Scientist: The target is a flavin oxidoreductase from Bacteroidota, or possibly one domain of it: MERFYRRDFINTLSGVRNAHLLGTLSYKKVPNLGLFNSVTHIGATPPHLGFIMRPLTVPRQTYHNIKAQGHFTLNQVTLGTYQQAHQASAKYEVDEPEFEAVGLTPYFSETHRAPYVAESPIQIGLELAEEHHIKANGALFIVGKVVEIRLQSHLIADDGHIRMDAAQAVGVAGLDHYYRPEPIAQLPYPRPGQEDKILKPKNN

The starting design is a 76-residue minibinder: SRLLRRAAAVRIRDGGTLTVAPDEPGAQLTINWVSDDDRERLRRVERRADRVLRELRRTDPERVAFLERIAEGLAR

A model of the two together, with the target as the first chain:
Amino acid sequence: MERFYRRDFINTLSGVRNAHLLGTLSYKKVPNLGLFNSVTHIGATPPHLGFIMRPLTVPRQTYHNIKAQGHFTLNQVTLGTYQQAHQASAKYEVDEPEFEAVGLTPYFSETHRAPYVAESPIQIGLELAEEHHIKANGALFIVGKVVEIRLQSHLIADDGHIRMDAAQAVGVAGLDHYYRPEPIAQLPYPRPGQEDKILKPKNN
Amino acid sequence: SRLLRRAAAVRIRDGGTLTVAPDEPGAQLTINWVSDDDRERLRRVERRADRVLRELRRTDPERVAFLERIAEGLAR
Repeated sequence: MERFYRRDFINTLSGVRNAHLLGTLSYKKVPNLGLFNSVTHIGATPPHLGFIMRPLTVPRQTYHNIKAQGHFTLNQVTLGTYQQAHQASAKYEVDEPEFEAVGLTPYFSETHRAPYVAESPIQIGLELAEEHHIKANGALFIVGKVVEIRLQSHLIADDGHIRMDAAQAVGVAGLDHYYRPEPIAQLPYPRPGQEDKILKPKNN
Repeated sequence: SRLLRRAAAVRIRDGGTLTVAPDEPGAQLTINWVSDDDRERLRRVERRADRVLRELRRTDPERVAFLERIAEGLAR
């Protein structure tokens, strides 16, 4: 039996989730990276995202940087960057230059103080909004207010959705099983009494 | 609904300003979502957007129209 059997089983129960690189800056102005698969929608009006940090049983540079600076980035992981993103989850030393170590390039916009991942086609700038301590196991839920989004314009569809397949977006199950999602369908708004629009479509 | 006079800047109902501008050069763009309470960030974002869009209006007015449509769509 694998040494980490339960961990791998439980960590994959939540399925394939979008992969993001989280960018922060230390007091010494050293850019830091972390790989996260728990980024979740909070609300669009105004725009907020949240993510889970593991319990602070050891010092975590990412947490200290967010608390000290109040700003961070979330950067879409892609087919071209998932290996570098995976390496960014390694246990680097405090203030080690992680961008250089994994072969990624920090970018600082004129209007946001945390480093983006220049190679990412979807770059999200956030300010710390809330921190919630999870009583069940000591994890932290961090809520960020979206203040800046940098993305390639061809990724925005006519109806406003972001084309994740054109972005070559990558998801991950657990810690190390990477997936490339394929679009299946865009379904109409569901309404009671109109089930056949979805369940019995004309050409499917 | 109230429209700003600047290119791809639209005031939204929650009291903030949405700005869409090209990210120089190429096909990238930057979208900023700034609360009215953060006046310094709002000034910085608006100055950048005005600077970039003024140049683009001369060189690629169809690109500006595209960005304005994005801003209007996101402001709903």

Where do they meet?

Colleague: The binder's third strand pairs with a target strand through backbone hydrogen bonds to V147, I149 and L151. Its first helix faces target E110, T111 and E127, and its second reaches target S153. These structures are computed, and every binding outcome is a prediction rather than a measurement. Substitutions are always in the binder, and the partners they touch are the target's.

Scientist: The first trial is L29V/I31W/R41M/R48M. L29 and I31 pair with L151 and I149, while R41 and R48 form salt bridges with E127 and E110. Does it reduce predicted affinity?

Colleague: Yes, it reduces it, so the start remains the running best. No reliable bound arrangement emerges. Removing the salt bridges or crowding the strand with tryptophan could be responsible.

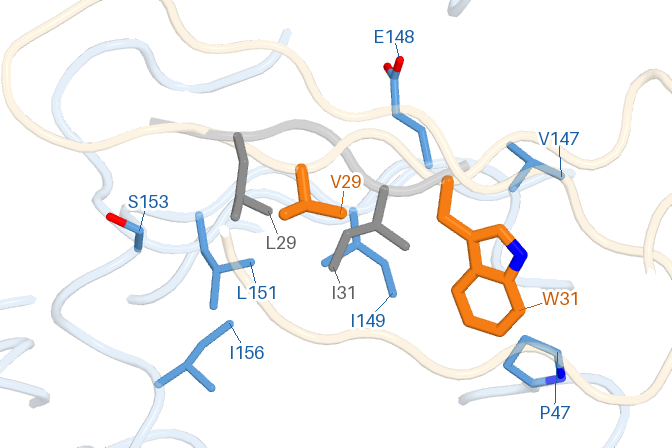
L29V/I31W near target I149 and L151, with old side chains gray, new ones orange and target residues blue. Each close-up shows one of several predicted models, with close polar atoms joined by dashes; the text goes by what most predictions agree on, which may be fewer bonds.

Scientist: In Q28R/L29V/W33F/I70V, Q28 rests against Q152, L29 against L151 and S153, and W33 against target P47, while I70 grazes I156. Say whether it hurts or helps.

Colleague: It helps predicted binding and becomes the running best. R28 hydrogen-bonds to the backbone of A118 and S120, V29 and F33 keep the strand pairing, and V70 and binder F66 settle against I156. Arginine's reach may matter, but no substitution is isolated.

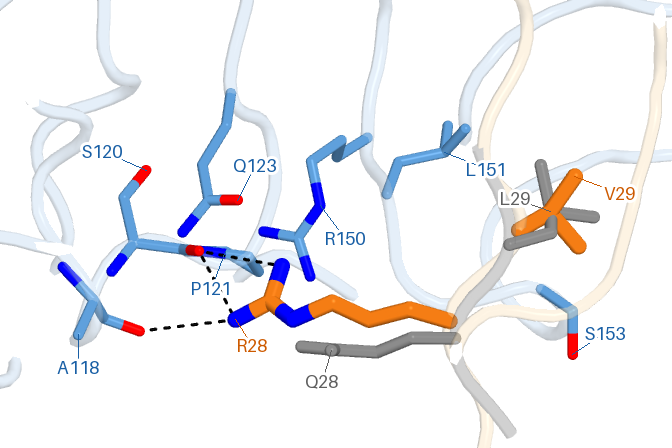
Q28R/L29V near target A118, S120 and L151.

Scientist: L18V/T19V/R63L/E72R changes second-strand and second-helix residues with no lasting target contact. Would it be a gain or a loss?

Colleague: A predicted gain, and it is carried forward. The new residues also stay off the target, and binder R41 loses its bridge to E127, so the contacts don't explain it.

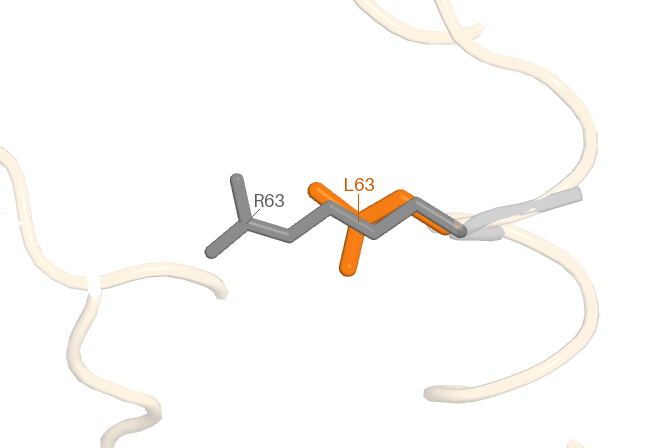
R63L, with no target residue near enough to show.

Scientist: Next is T17V/D23I/R28I/V29L. T17 has no steady partner, loop residue D23 bridges to R150, R28 bonds to A118 and S120, and V29 pairs with L151. Does it reduce modelled affinity?

Colleague: No, it leaves it about as is, and the running best stands. The bridge and arginine's hydrogen bonds go, but I28 lies against R150 and L151, and binder F33 adds contact with V146, V147 and I149. Nonpolar packing may offset the polar losses.

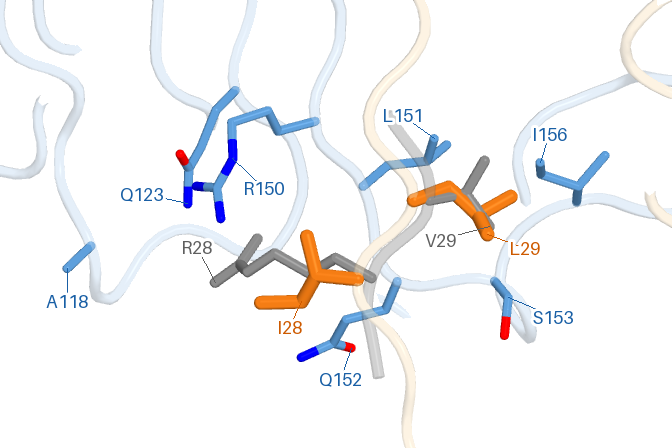
R28I/V29L near target R150, L151 and S153.

Scientist: Take D23E/N32R/F33I/R41I. D23 bridges to R150, N32 hydrogen-bonds to V147 and E148, F33 sits on target P47, and R41 bonds to the V147 backbone. Does it hurt or help?

Colleague: It hurts predicted binding badly and is dropped. R32 gains a salt bridge with E148 and I41 meets T111, but E23 loses R150, I33 leaves the proline for V147, and binder A27 releases S153. Those losses seem to outweigh the new charge pair.

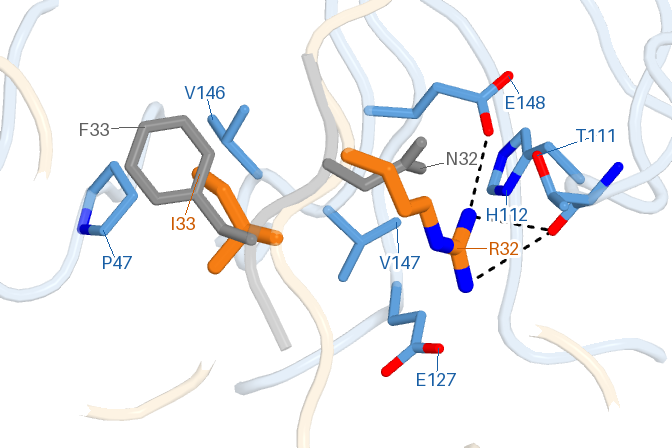
N32R/F33I near target P47, T111, V147 and E148.

Scientist: V29 pairs with L151 and touches S153. Would V29L alone be a gain or a loss?

Colleague: Neither one, by prediction, so valine stays. Leucine adds packing against L151 and I156 while binder F66 loses I156. The backbone bond, which both residues make, may be what counts here.

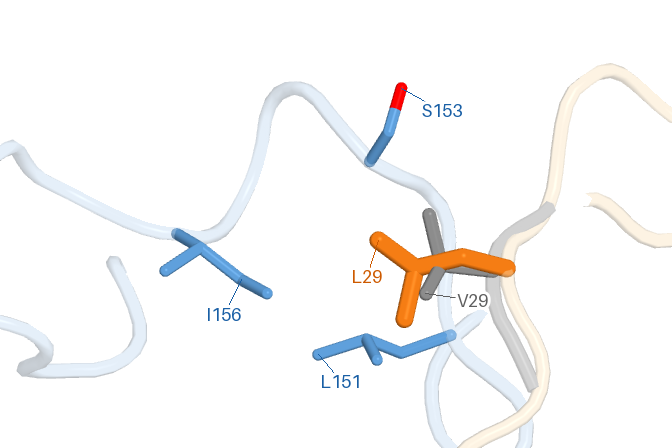
V29L near target L151, S153 and I156.

Scientist: In P25Q/A27M/F33W/V45Q, loop residue P25 has no steady partner, A27 bonds to S153, F33 meets target P47, and V45 meets T111. Does it reduce predicted affinity?

Colleague: Yes, greatly, and it is set aside. Q25 adds hydrogen bonds to A118, E119 and Q152, Q45 bonds to E110, and M27 keeps S153. However, W33 trades the proline for V147 and I149, and binder D23 loses R150. The new polar bonds may not repay the cost of shedding water.

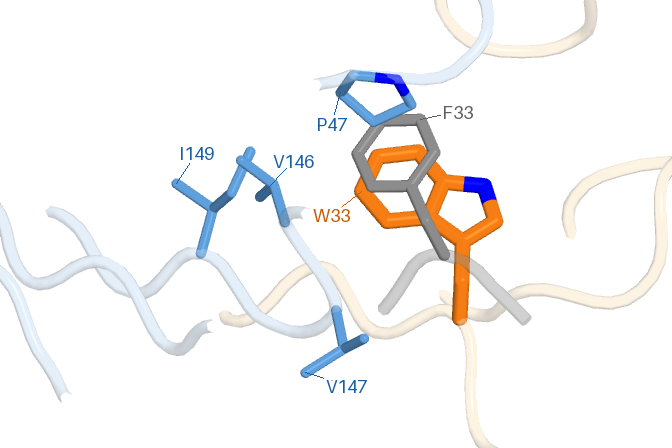
F33W near target P47, V147 and I149.

Scientist: Consider R28E/F33V/R41K/F66L. R28 bonds to A118 and S120 close to the positive R150, F33 touches target P47, R41 bonds to V147, and F66 touches I156. Say whether it hurts or helps.

Colleague: It hurts modelled binding severely and is not kept. E28 bridges to R150 but gives up the bonds to the target's backbone, and K41 only brushes T111. V33 and L66 keep their partners. Matching R150's charge apparently cannot cover the combined losses.

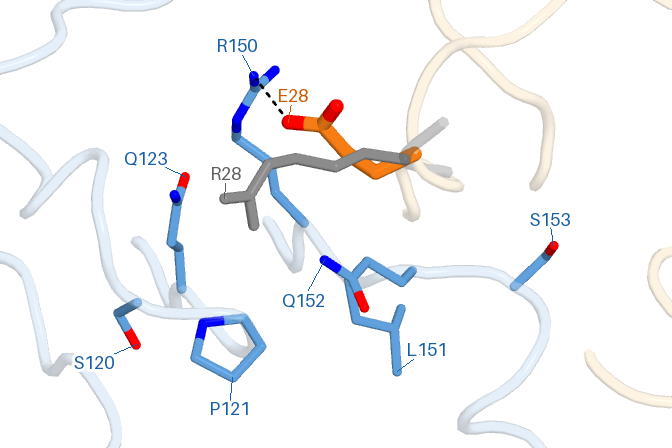
R28E near target S120, R150 and Q152.

Scientist: A27, in the loop before the third strand, holds S153 through its backbone. Would A27E be a gain or a loss?

Colleague: A computed gain, giving a new running best. E27 still pairs with the S153 backbone and finds no new partner, so the contacts leave the reason open.

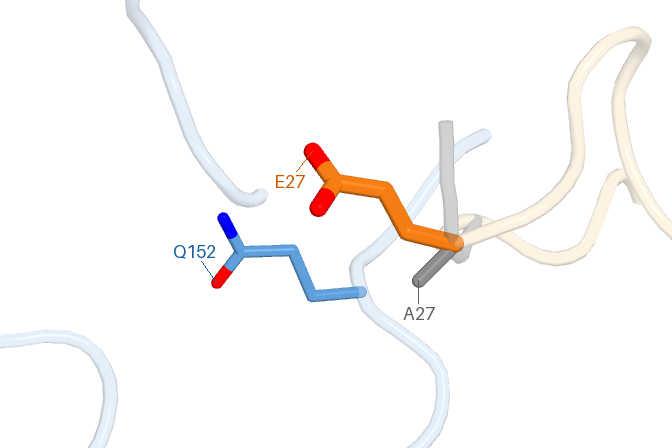
A27E near target Q152.

Scientist: Now E27H/R28Y/N32Y/R41Q. E27 bonds to S153, R28 to A118 and S120, and N32 to V147 and E148, while R41 skims T111 and V147. Does it reduce expected affinity?

Colleague: Yes, it reduces it, and the running best holds. H27 keeps S153 and Q41 skims T111. Y28 lies against P121 but loses A118, and Y32 touches T111 and E148 without asparagine's hydrogen bonds. Aromatic bulk may be a poor exchange for those bonds.

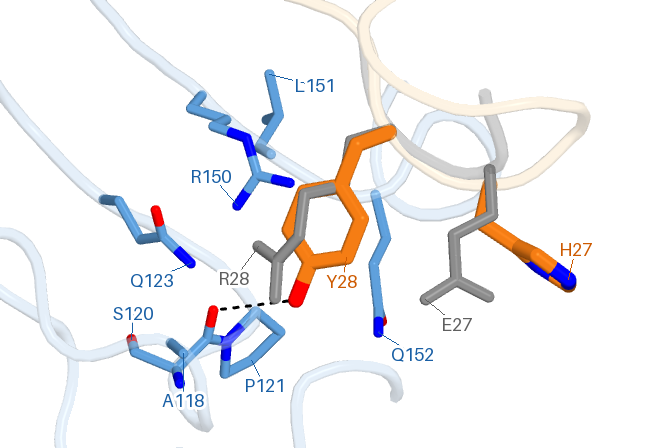
E27H/R28Y near target S120, P121 and Q152.

Scientist: L3 sits in the binder's opening loop, without a steady target contact. Does L3A hurt or help?

Colleague: Neither, in the prediction, so leucine stays. Alanine is also clear of the target, which probably explains the indifference.

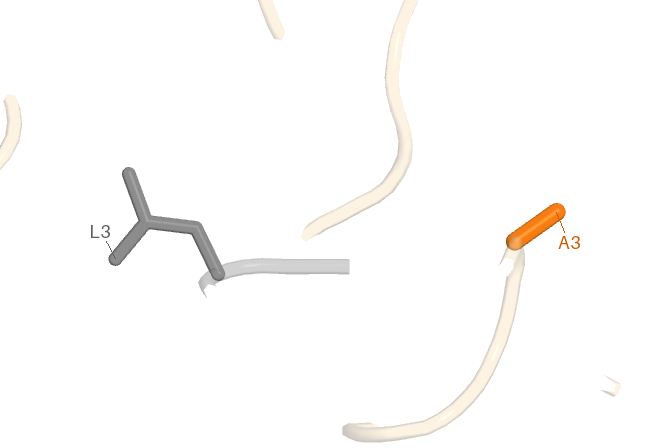
L3A, with the old binder overlaid on the new pose and no target residue nearby.

Scientist: V52, in the first helix, has no lasting target partner. Would V52S be a gain or a loss?

Colleague: A predicted gain, and it joins the running best. Serine makes no steady target contact either, so the interface offers no direct explanation.

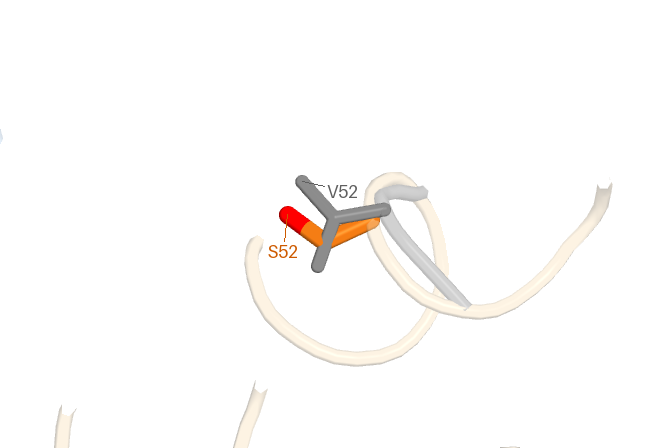
V52S, with no target residue close enough to draw.

Scientist: In D23M/R41I/R44M/V70L, D23 bridges to R150, R41 touches V147, R44 grazes E110 and T111, and V70 touches I156. Does it reduce modelled affinity?

Colleague: Yes, it lowers it, and it is dropped. M44 rests on T111 and L70 keeps I156, but M23 and I41 hardly reach the target. The bridge to R150 goes, as does binder R51's to E110, suggesting a cost in lost charge pairing.

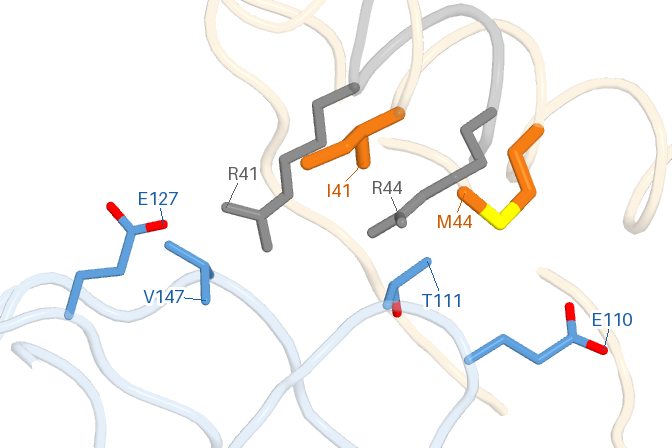
R41I/R44M near target E110, T111 and V147.

Scientist: I31, in the middle of the third strand, pairs with the I149 backbone. Say whether I31V hurts or helps.

Colleague: It hurts predicted binding sharply, so isoleucine stays. Valine keeps the same bond, and the contacts don't account for the drop. Isoleucine's extra carbon may fill space that supports the strand.

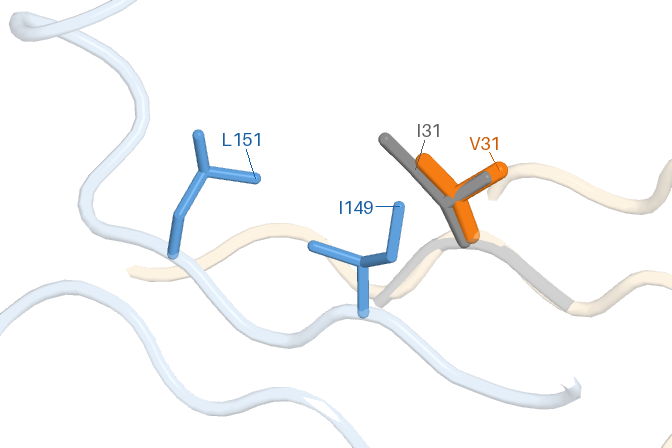
I31V near target I149 and L151.

Scientist: In L4G/S35P/V45A/V64L, loop residue S35 hydrogen-bonds to K145 and V45 touches T111, while L4 and V64 have no steady partners. A gain or a loss?

Colleague: A predicted loss, leaving the running best unchanged. None of the new residues holds the target. Proline lacks serine's hydroxyl and alanine is shorter than valine, so either could contribute.

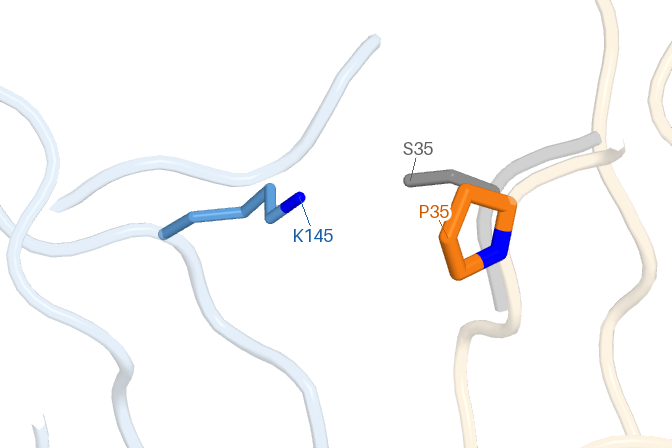
S35P near target K145.

Scientist: F33 lies against target P47 and I149 and pairs with V147. Does F33K reduce predicted affinity?

Colleague: Yes, by a wide margin, so phenylalanine stays. The variant cannot be placed on the target with confidence. This nonpolar patch probably suits a ring much better than a flexible, charged chain.

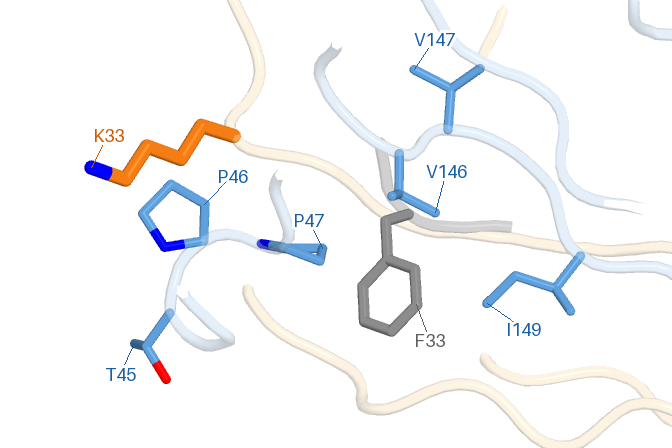
F33K overlaid on the earlier design's pose, near target P47, V147 and I149.

Scientist: Take E27H/T30L/R41I/R51L. E27 bonds to S153, T30 touches E148 and R150, R41 touches V147, and R51 bridges to E110. Does it hurt or help?

Colleague: It hurts computed binding heavily and is discarded. H27 and L30 keep their partners, but I41 and L51 lose theirs. The binder shifts, and its N32 and S35 stop bonding to V147 and K145. Removing the arginines may loosen the helix's hold, though T30L could contribute too.

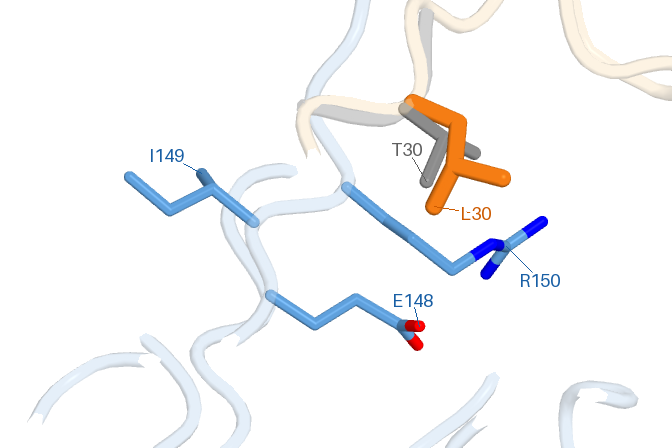
T30L near target E148, I149 and R150.

Scientist: In R28Q/V29L/F33W/R48L, R28 bonds to A118 and S120, V29 pairs with L151, F33 meets target P47 and I149, and R48 leans on E110. Would it be a gain or a loss?

Colleague: A large predicted loss, with no dependable bound structure, and it is not kept. V29L alone is about neutral in an earlier trial, so suspicion falls on the other substitutions or their combination.

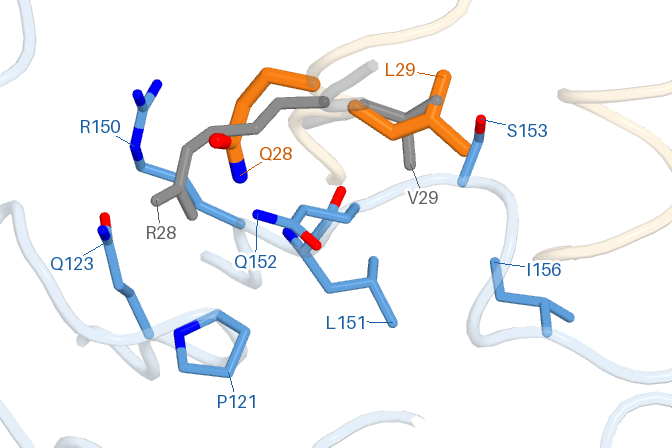
R28Q/V29L near target R150, L151 and Q152.

Scientist: Which design is best overall?

Colleague: The one carrying L18V/T19V/A27E/Q28R/L29V/W33F/V52S/R63L/I70V/E72R. It has a confidently modelled interface and is predicted to bind far better than the start: SRLLRRAAAVRIRDGGTVVVAPDEPGERVTINFVSDDDRERLRRVERRADRSLRELRRTDPELVAFLERVARGLAR

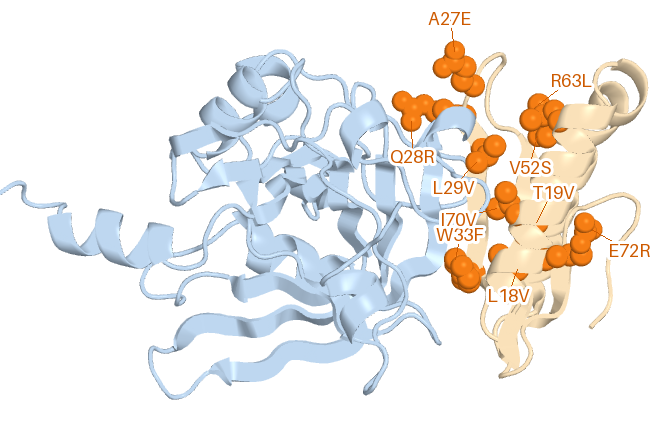
The final complex, with the target pale blue, the binder pale orange and side chains that differ from the start as orange spheres.

Scientist: What does this target want from a binder?

Colleague: The predictions favor a strand whose backbone at binder positions 27, 29, 31 and 33 pairs with target S153, L151, I149 and V147. Single substitutions favor isoleucine over valine at 31 and phenylalanine over lysine at 33, both strongly, while 29 accepts valine or leucine. They also favor binder E27 and S52, for reasons the contacts don't reveal.

Combined substitutions give less certain support to the rest. On the binder, R28 reaches the backbone of target A118 and S120, although a variant with isoleucine there holds level. N32 and S35 supply hydrogen bonds, acidic D23 meets target R150, and nonpolar F66 and V70 cover target I156. Along the first helix, V45 meets target T111, and arginines at 41, 48 and 51 face target V147 and E110.

The predictions argue against shortening 31, putting lysine at 33 or stripping those helix arginines. Every trial replacing one of them fares worse, though none replaces it alone. Extra contacts are no guarantee of better predicted binding when established ones are given up.